Designing a minibinder for an Actinomyces DUF192 domain-containing protein

Target, a DUF192 domain-containing protein from Actinomyces: MTVTTPIWSTTPVEALPRLAVDGRDTGLPLWTARTRRERNKGLLGTDGIDGALWITRCNWVHCLGMRHTIDVVYLTRRDKVAAVTPLRPGRIGMPNLRAAAVLEMARGEAARLGIRPGSTLSALSTPTTAPACNPDQAADDANAVDSDDRAMNTTV

Starting binder: NNDDDAKKLLENFVLILQTIYRTMKRRGEDFSAEAVLEKYERSVRENYGGRISEETERIMRLAEEIFVELMKRAAERRQSQ

Structure prediction before any mutation:
């Protein structure tokens, strides 16, 4: 069985907002990891992702324990792309001090969607839901150093 | 300012090293200081392709020194028990 959605998500895919690039709807469902558990799990336990994962309060990720390569997109506080790089299983990404969030997607998706430094990313809600723009409100006491962390919270 | 950025980057690299250590330990993989440093340095080389500024490289090496010292102190505490 192939797992292509975050294992911690309980939201039906059709109810998720969609990723937009410079306002253009990509059609990709967008998960957002906000809690420590969600941010720590990331895409662990998956074989790929049919969509994109937005990890809040994050300036680096790692692929220890991952089963597939991802595209890592570093996002500034204004949701602009600072850098894009692939990250293979077993590798550790590097911090980006300009980043306040990280977007993860299947290998090659960033290029396919024209995501490059300077692009602005956003969430388009369904017709009945307000856009889930930047979810960076209400940063709680985040101890981001918990075990199995795929995302390290560094507020820059 | 640049001093503030240097401190944040140092904290990031120390946290990365600690995360590698804890993750490898939990997974039952080699978590010796040597293994952690090797994984860290390999990932740095692959991510930056040798385009690391002198300041960033200095900070990375300082983080390694801090991590190694933390490991030595932890080992000494266990031996003293």
């Amino acid at each position: 069985m192939t797992v292509t959605t975050p294992i911690w998500s309980t939201t039906p895919v059709e109810a998720l907002p969609r990723l937009a690039v410079d306002g253009r709807d990509t059609g990709l469902p967008l998960w957002t990891a906000r809690t420590r558990r969600e941010r720590n799990k990331g895409l662990l336990g998956t074989d790929g992702i049919d969509g994109a994962l937005w990890i809040t309060r994050c300036n680096w990720v790692h692929c220890l324990g991952m089963r597939h390569t991802i595209d890592v997109v570093y996002l500034t506080r204004r949701d602009k792309v600072a850098a894009v790089t692939p990250l293979r299983p077993g590798r550790i990404g590097m911090p980006n001090l300009r980043a306040a969030a990280v977007l993860e997607m299947a290998r090659g998706e960033a290029a396919r969607l024209g995501i490059r430094p300077g692009s602005t990313l956003s969430a388009l809600s369904t017709p009945t839901t307000a856009p889930a723009c930047n979810p960076d409100q209400a940063a709680d006491d985040a101890n981001a150093v918990d075990s199995d962390d795929r995302a390290m919270n560094t507020t820059v | 300012n640049n001093d503030d950025d240097a401190k944040k980057l140092l904290e990031n690299f120390v946290l990365i090293l600690q995360t590698i250590y804890r993750t490898m330990k939990r997974r039952g993989e080699d978590f010796s200081a040597e293994a952690v440093l090797e994984k860290y340095e390999r990932s740095v080389r692959e991510n930056y392709g040798g385009r690391i500024s002198e300041e960033t490289e200095r900070i990375m090496r300082l983080a390694e020194e801090i991590f190694v010292e933390l490991m030595k102190r932890a080992a000494e505490r266990r031996q003293s028990q």

None of these binders has been made or tested, so every structure and binding effect here is a computed prediction.

1. The starting design is the first parent, and its Arg26, in helix 1, has no lasting contact with the target. Is the binder predicted to attach better after R26F? No, about as before. Phe26 only grazes the target's Ser147, probably too little contact for the ring to matter.

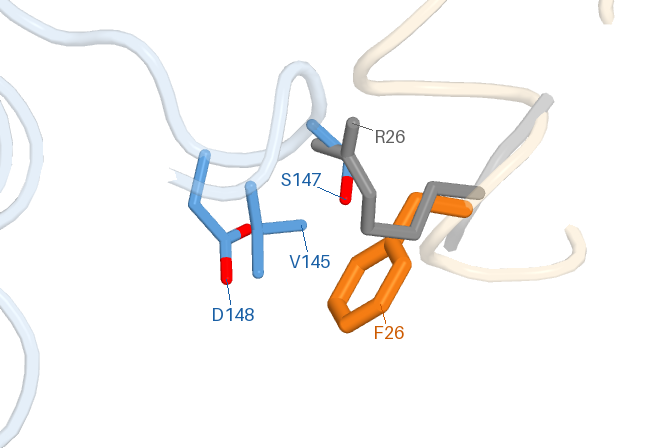
R26F near target Val145, Ser147 and Asp148, with the old side chain gray, the new one orange and target residues blue. These views use one predicted model apiece and draw its polar contacts as dashes; the discussion ignores those that don't recur across predictions.

2. The binder's Tyr48, in helix 2, rests against the target's Met94. Is the Y48L variant a predicted upgrade or downgrade? A large downgrade. Leu48 loses Met94, and although the binder's Phe13 now reaches that methionine, the new contact apparently cannot replace the old one.

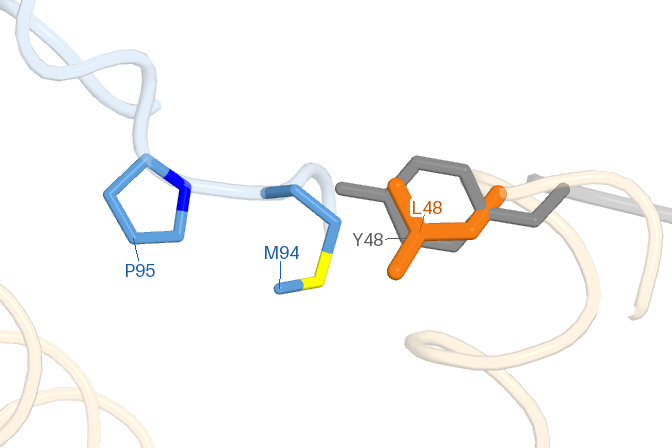
Y48L with target Met94 and Pro95.

3. Y48I puts isoleucine in place of the same tyrosine beside the target's Met94. Does it affect predicted binding? It doesn't appear to, and the parent stays. Ile48 keeps the Met94 contact, and the binder's Phe13 joins in here too. Since leucine and isoleucine are the same size, what seems to count is a shape that reaches Met94, with or without a ring.

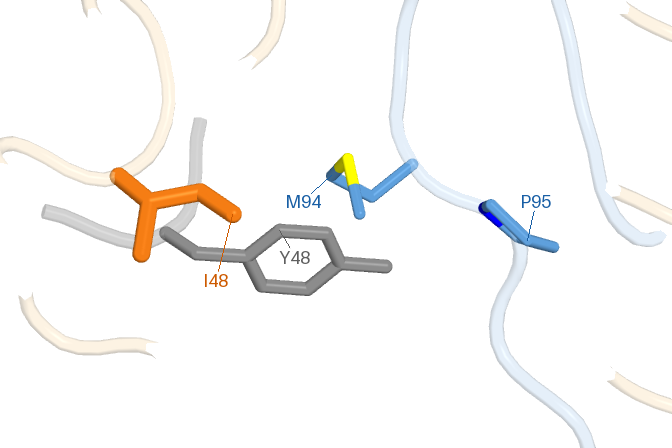
Y48I with target Met94 and Pro95.

4. The binder's Phe13, in helix 1, lies against the target's Pro95. Is predicted binding better after F13M, or not? Not. It's worse. Met13 gives up Pro95 and only brushes the target's Met94. Aromatic faces pair well with proline rings, and a flexible chain is probably a poor substitute.

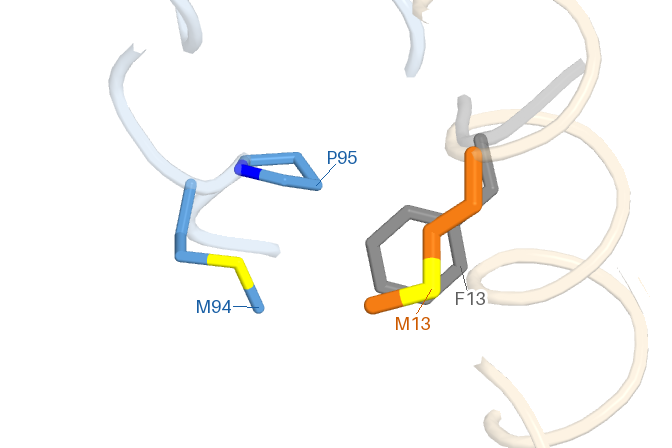
F13M with target Met94 and Pro95.

5. R26D reverses the charge of the binder's Arg26, which has no regular partner on the target. Would it be expected to help or hurt the interaction? Neither, really. Asp26 finds no partner either, which suggests that charge matters little here.

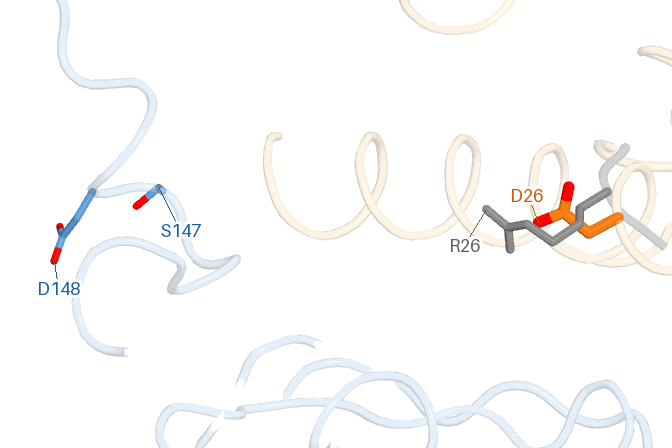
R26D near target Ser147 and Asp148.

6. R26Y replaces that same unengaged arginine with a ring bearing a hydroxyl. What does it do to predicted binding? Nothing notable; binding holds steady. Tyr26 forms no lasting contact, so the position probably lies outside the working interface.

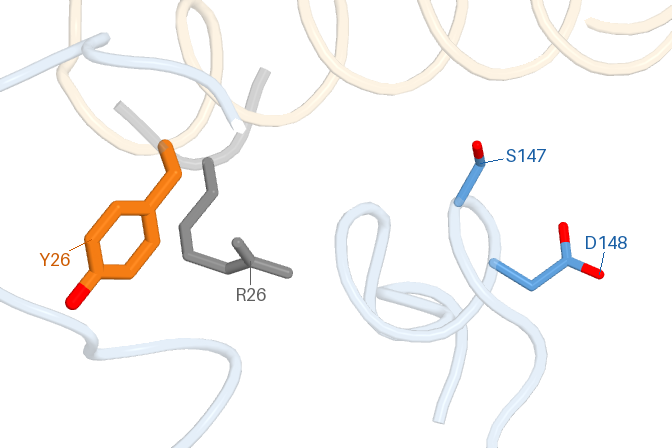
R26Y near target Ser147 and Asp148.

7. The binder's Lys8, in helix 1, just skims the target's Leu97. Is the binder predicted to attach better after K8F? No, it attaches less well. Phe8 meets the target's Pro95, Asn96 and Leu97, while the binder's Met24 gains contact with target Leu64 and its Lys39 loses it. These contacts do not explain the decline, but they show that touching more residues need not improve a candidate.

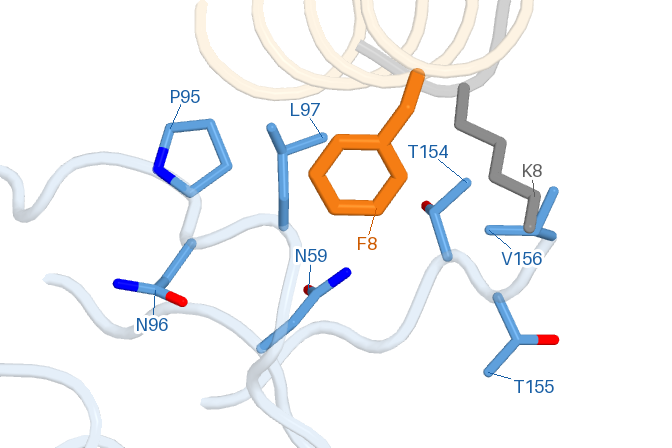
K8F with target Asn59, Pro95, Asn96 and Leu97.

8. The binder's Thr23, in helix 1, sits against the target's Leu64. Is the T23F variant a predicted upgrade or downgrade? An upgrade, and it becomes the parent. Phe23 keeps Leu64 and extends to the target's Gly65, while the binder's Lys39 lets go of Leu64. A broad nonpolar ring probably covers the leucine and the exposed glycine backbone better than a small, partly polar threonine can.

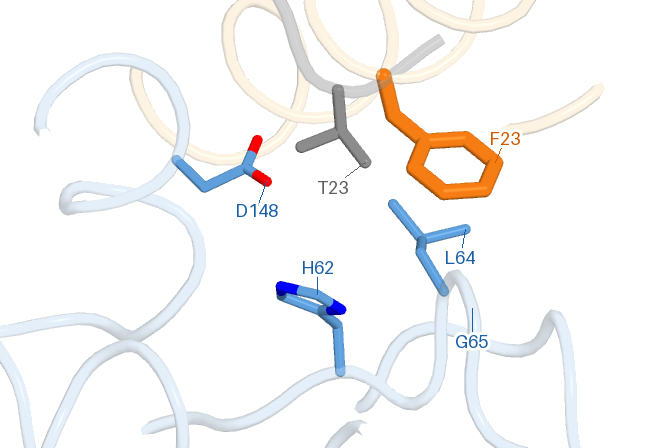
T23F with target His62, Leu64 and Gly65.

9. F13Y adds a hydroxyl to the binder's ring that rests on target Pro95. Does it affect predicted binding? It doesn't appear to, so Phe13 stays. Tyr13 holds the same proline contact, consistent with the shared aromatic ring doing the work.

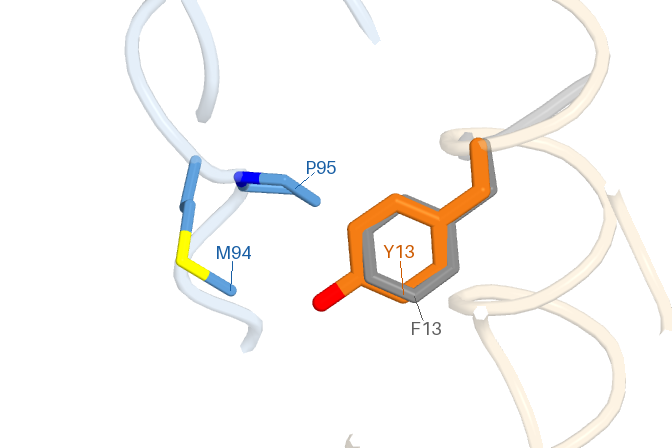
F13Y with target Met94 and Pro95.

10. The binder's Thr19, in helix 1, leans on the target's Trp60. Is predicted binding better after T19A, or not? Not. It's worse. Ala19 makes only glancing contact with target Trp60 and Leu64, and the binder shifts. Its Lys8 leaves target Leu97 and its Lys39 leaves target Ile92, though its Arg42 also escapes the like charge of target Arg91. Alanine is probably too small to seat the helix against the tryptophan.

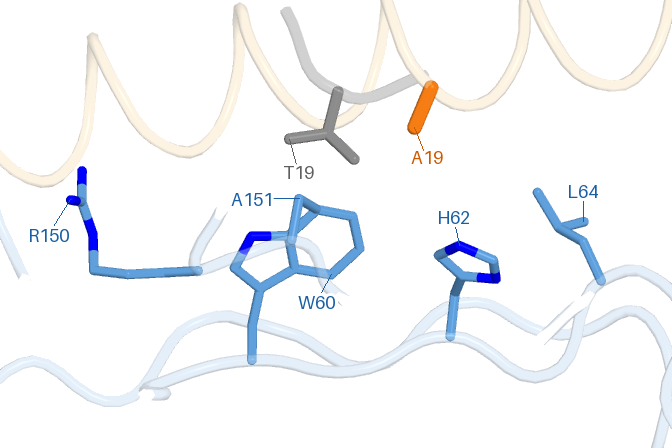
T19A with target Trp60, His62 and Leu64.

11. In the current parent, Leu9 of helix 1 touches the target's Pro95. Would L9W be expected to help or hurt the interaction? Hurt. Trp9 reaches both Pro95 and Leu97 on the target, and the binder's Phe23 picks up target His62. The added contacts leave the loss unexplained, though the bulky ring may be awkward to accommodate.

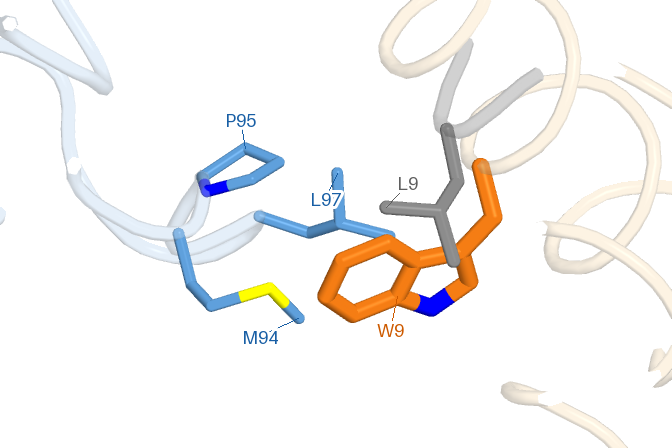
L9W with target Met94, Pro95 and Leu97.

12. The binder's Arg26 now lightly brushes the target's Ser147. What does R26K, which keeps the positive charge, do to predicted binding? Nothing notable; binding holds steady. Lys26 has no lasting contact, the binder shifts, and its Lys39 slips off target Ile92. Aromatic, acidic and basic residues all fare alike at position 26, presumably because none engages the target firmly.

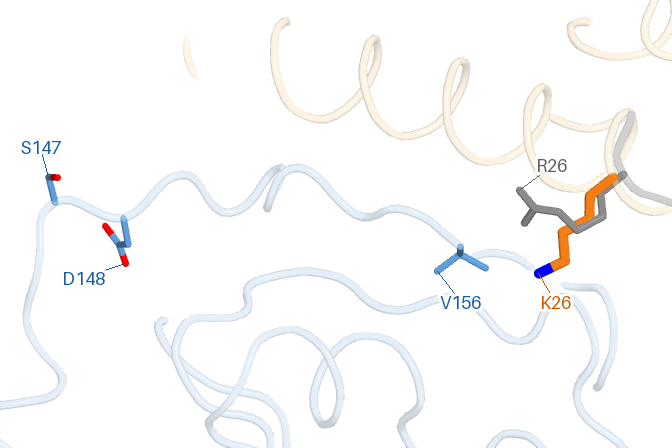
R26K near target Ser147, Asp148 and Val156.

13. The binder's Glu46, in helix 2, lies along the target's Arg91 and forms a salt bridge with it. Is the binder predicted to attach better after E46Y? Yes, it attaches better, and this candidate becomes the parent. Tyr46 trades the salt bridge for a hydrogen bond to target Arg88 while staying against Arg91. The binder's Arg42 also no longer sits near that like-charged Arg91. Aromatic rings suit arginine side chains, and an exposed salt bridge can be worth little, but the contacts do not single out a cause.

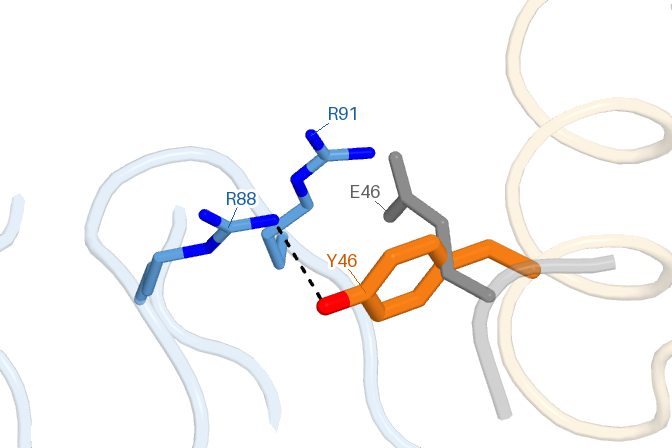
E46Y with target Arg88 and Arg91.

14. Y46F removes the hydroxyl from the binder's Tyr46, which hydrogen-bonds to target Arg88 and rests against Arg91. Is this variant a predicted upgrade or downgrade? Neither; a sideways move, and Tyr46 stays. The binder shifts, and Phe46 has no hydrogen bond and only a faint contact with Arg91. This suggests that neither the bond nor close packing is essential to the gain over glutamate, whose source remains uncertain.

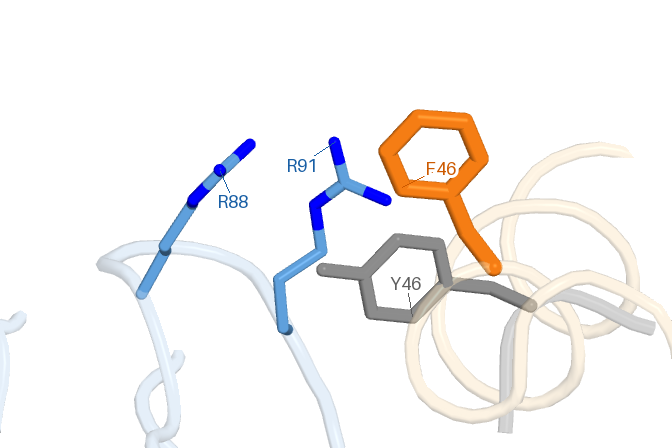
Y46F with target Arg88 and Arg91.

15. F13L replaces the binder's ring on target Pro95 with a branched nonpolar side chain. Does it affect predicted binding? It seems to: binding weakens sharply. Leu13 hardly reaches target Met94 or Pro95, and the binder shifts, with its Ile16 now against the proline. Phenylalanine and tyrosine hold up where methionine and leucine do not, so this position probably needs an aromatic face.

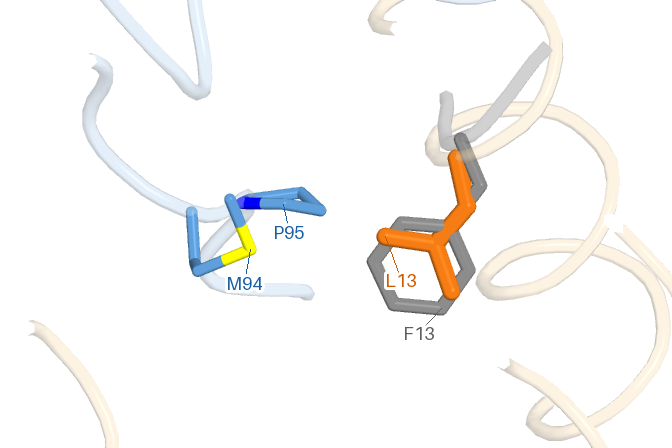
F13L with target Met94 and Pro95.

16. The binder's Leu15, in helix 1, nestles against the target's Trp60. Is predicted binding better after L15Y, or not? Not. It's worse. Tyr15 still touches Trp60, but the binder shifts, and its Leu9 gains contact with target Pro95. No lost contact accounts for the result; perhaps the longer, rigid side chain pushes the helix into a poorer fit.

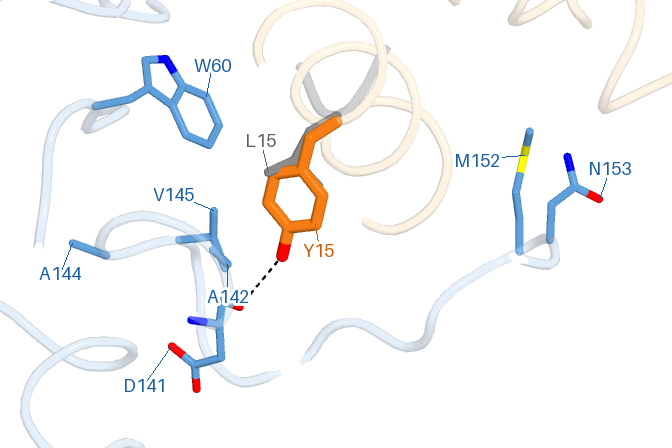
L15Y with target Trp60 and nearby Val145 and Met152.

17. The binder's Ser43, in helix 2, touches the target's Ile92. Would S43E be expected to help or hurt the interaction? Help, and the substitution is kept. Glu43 lies against target Arg91 and Ile92, forming a salt bridge with the arginine and a hydrogen bond to the isoleucine's backbone. The binder's Leu9 also gains contact with target Pro95. Glutamate probably has the reach and charge to serve both neighbouring residues, restoring the acidic partner that Arg91 lost with E46Y.

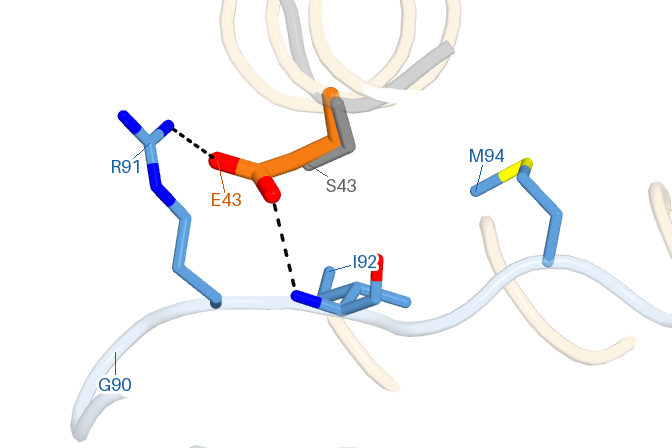
S43E with target Gly90, Arg91, Ile92 and Met94.

The best design overall carries T23F+S43E+E46Y. It is predicted to bind far better than the starting design, and its interface is modelled with confidence.

Final binder: NNDDDAKKLLENFVLILQTIYRFMKRRGEDFSAEAVLEKYEREVRYNYGGRISEETERIMRLAEEIFVELMKRAAERRQSQ

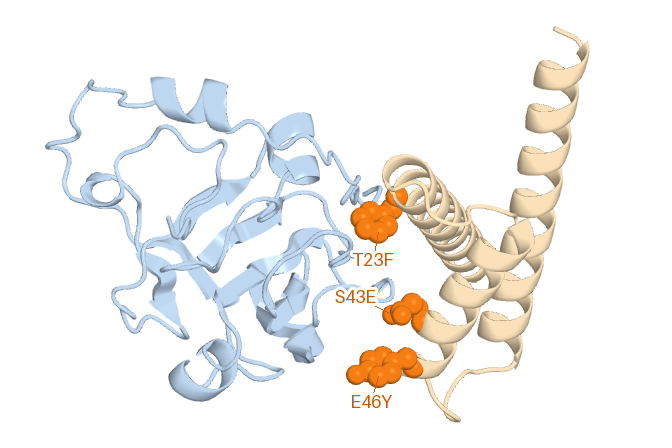
The whole final complex, with the target pale blue, the binder pale orange and the side chains that differ from the start as orange spheres.

On this target, the predictions favor a binder that covers nonpolar loop residues and supplies polar partners beside them. In helix 1, they favor phenylalanine or tyrosine at position 13 for target Pro95, and phenylalanine at 23 for target Leu64 and Gly65. The binder's Leu15, Ile16 and Thr19 cover target Trp60, while its Ile16 and Ile20 meet target Ile92.

In helix 2, they favor glutamate at 43 for target Arg91 and the Ile92 backbone, which the binder's Asn47 also hydrogen-bonds. Position 46 does well with tyrosine or phenylalanine, and the final model lacks the hydrogen bond to target Arg88. Position 48 needs a side chain that reaches target Met94, as tyrosine and isoleucine do.

The predictions disfavor leucine at binder positions 13 and 48 most strongly, and also methionine at 13, alanine at 19, and the bulky aromatic substitutions K8F, L9W and L15Y. Position 26 tolerates every residue tried and offers no predicted gain.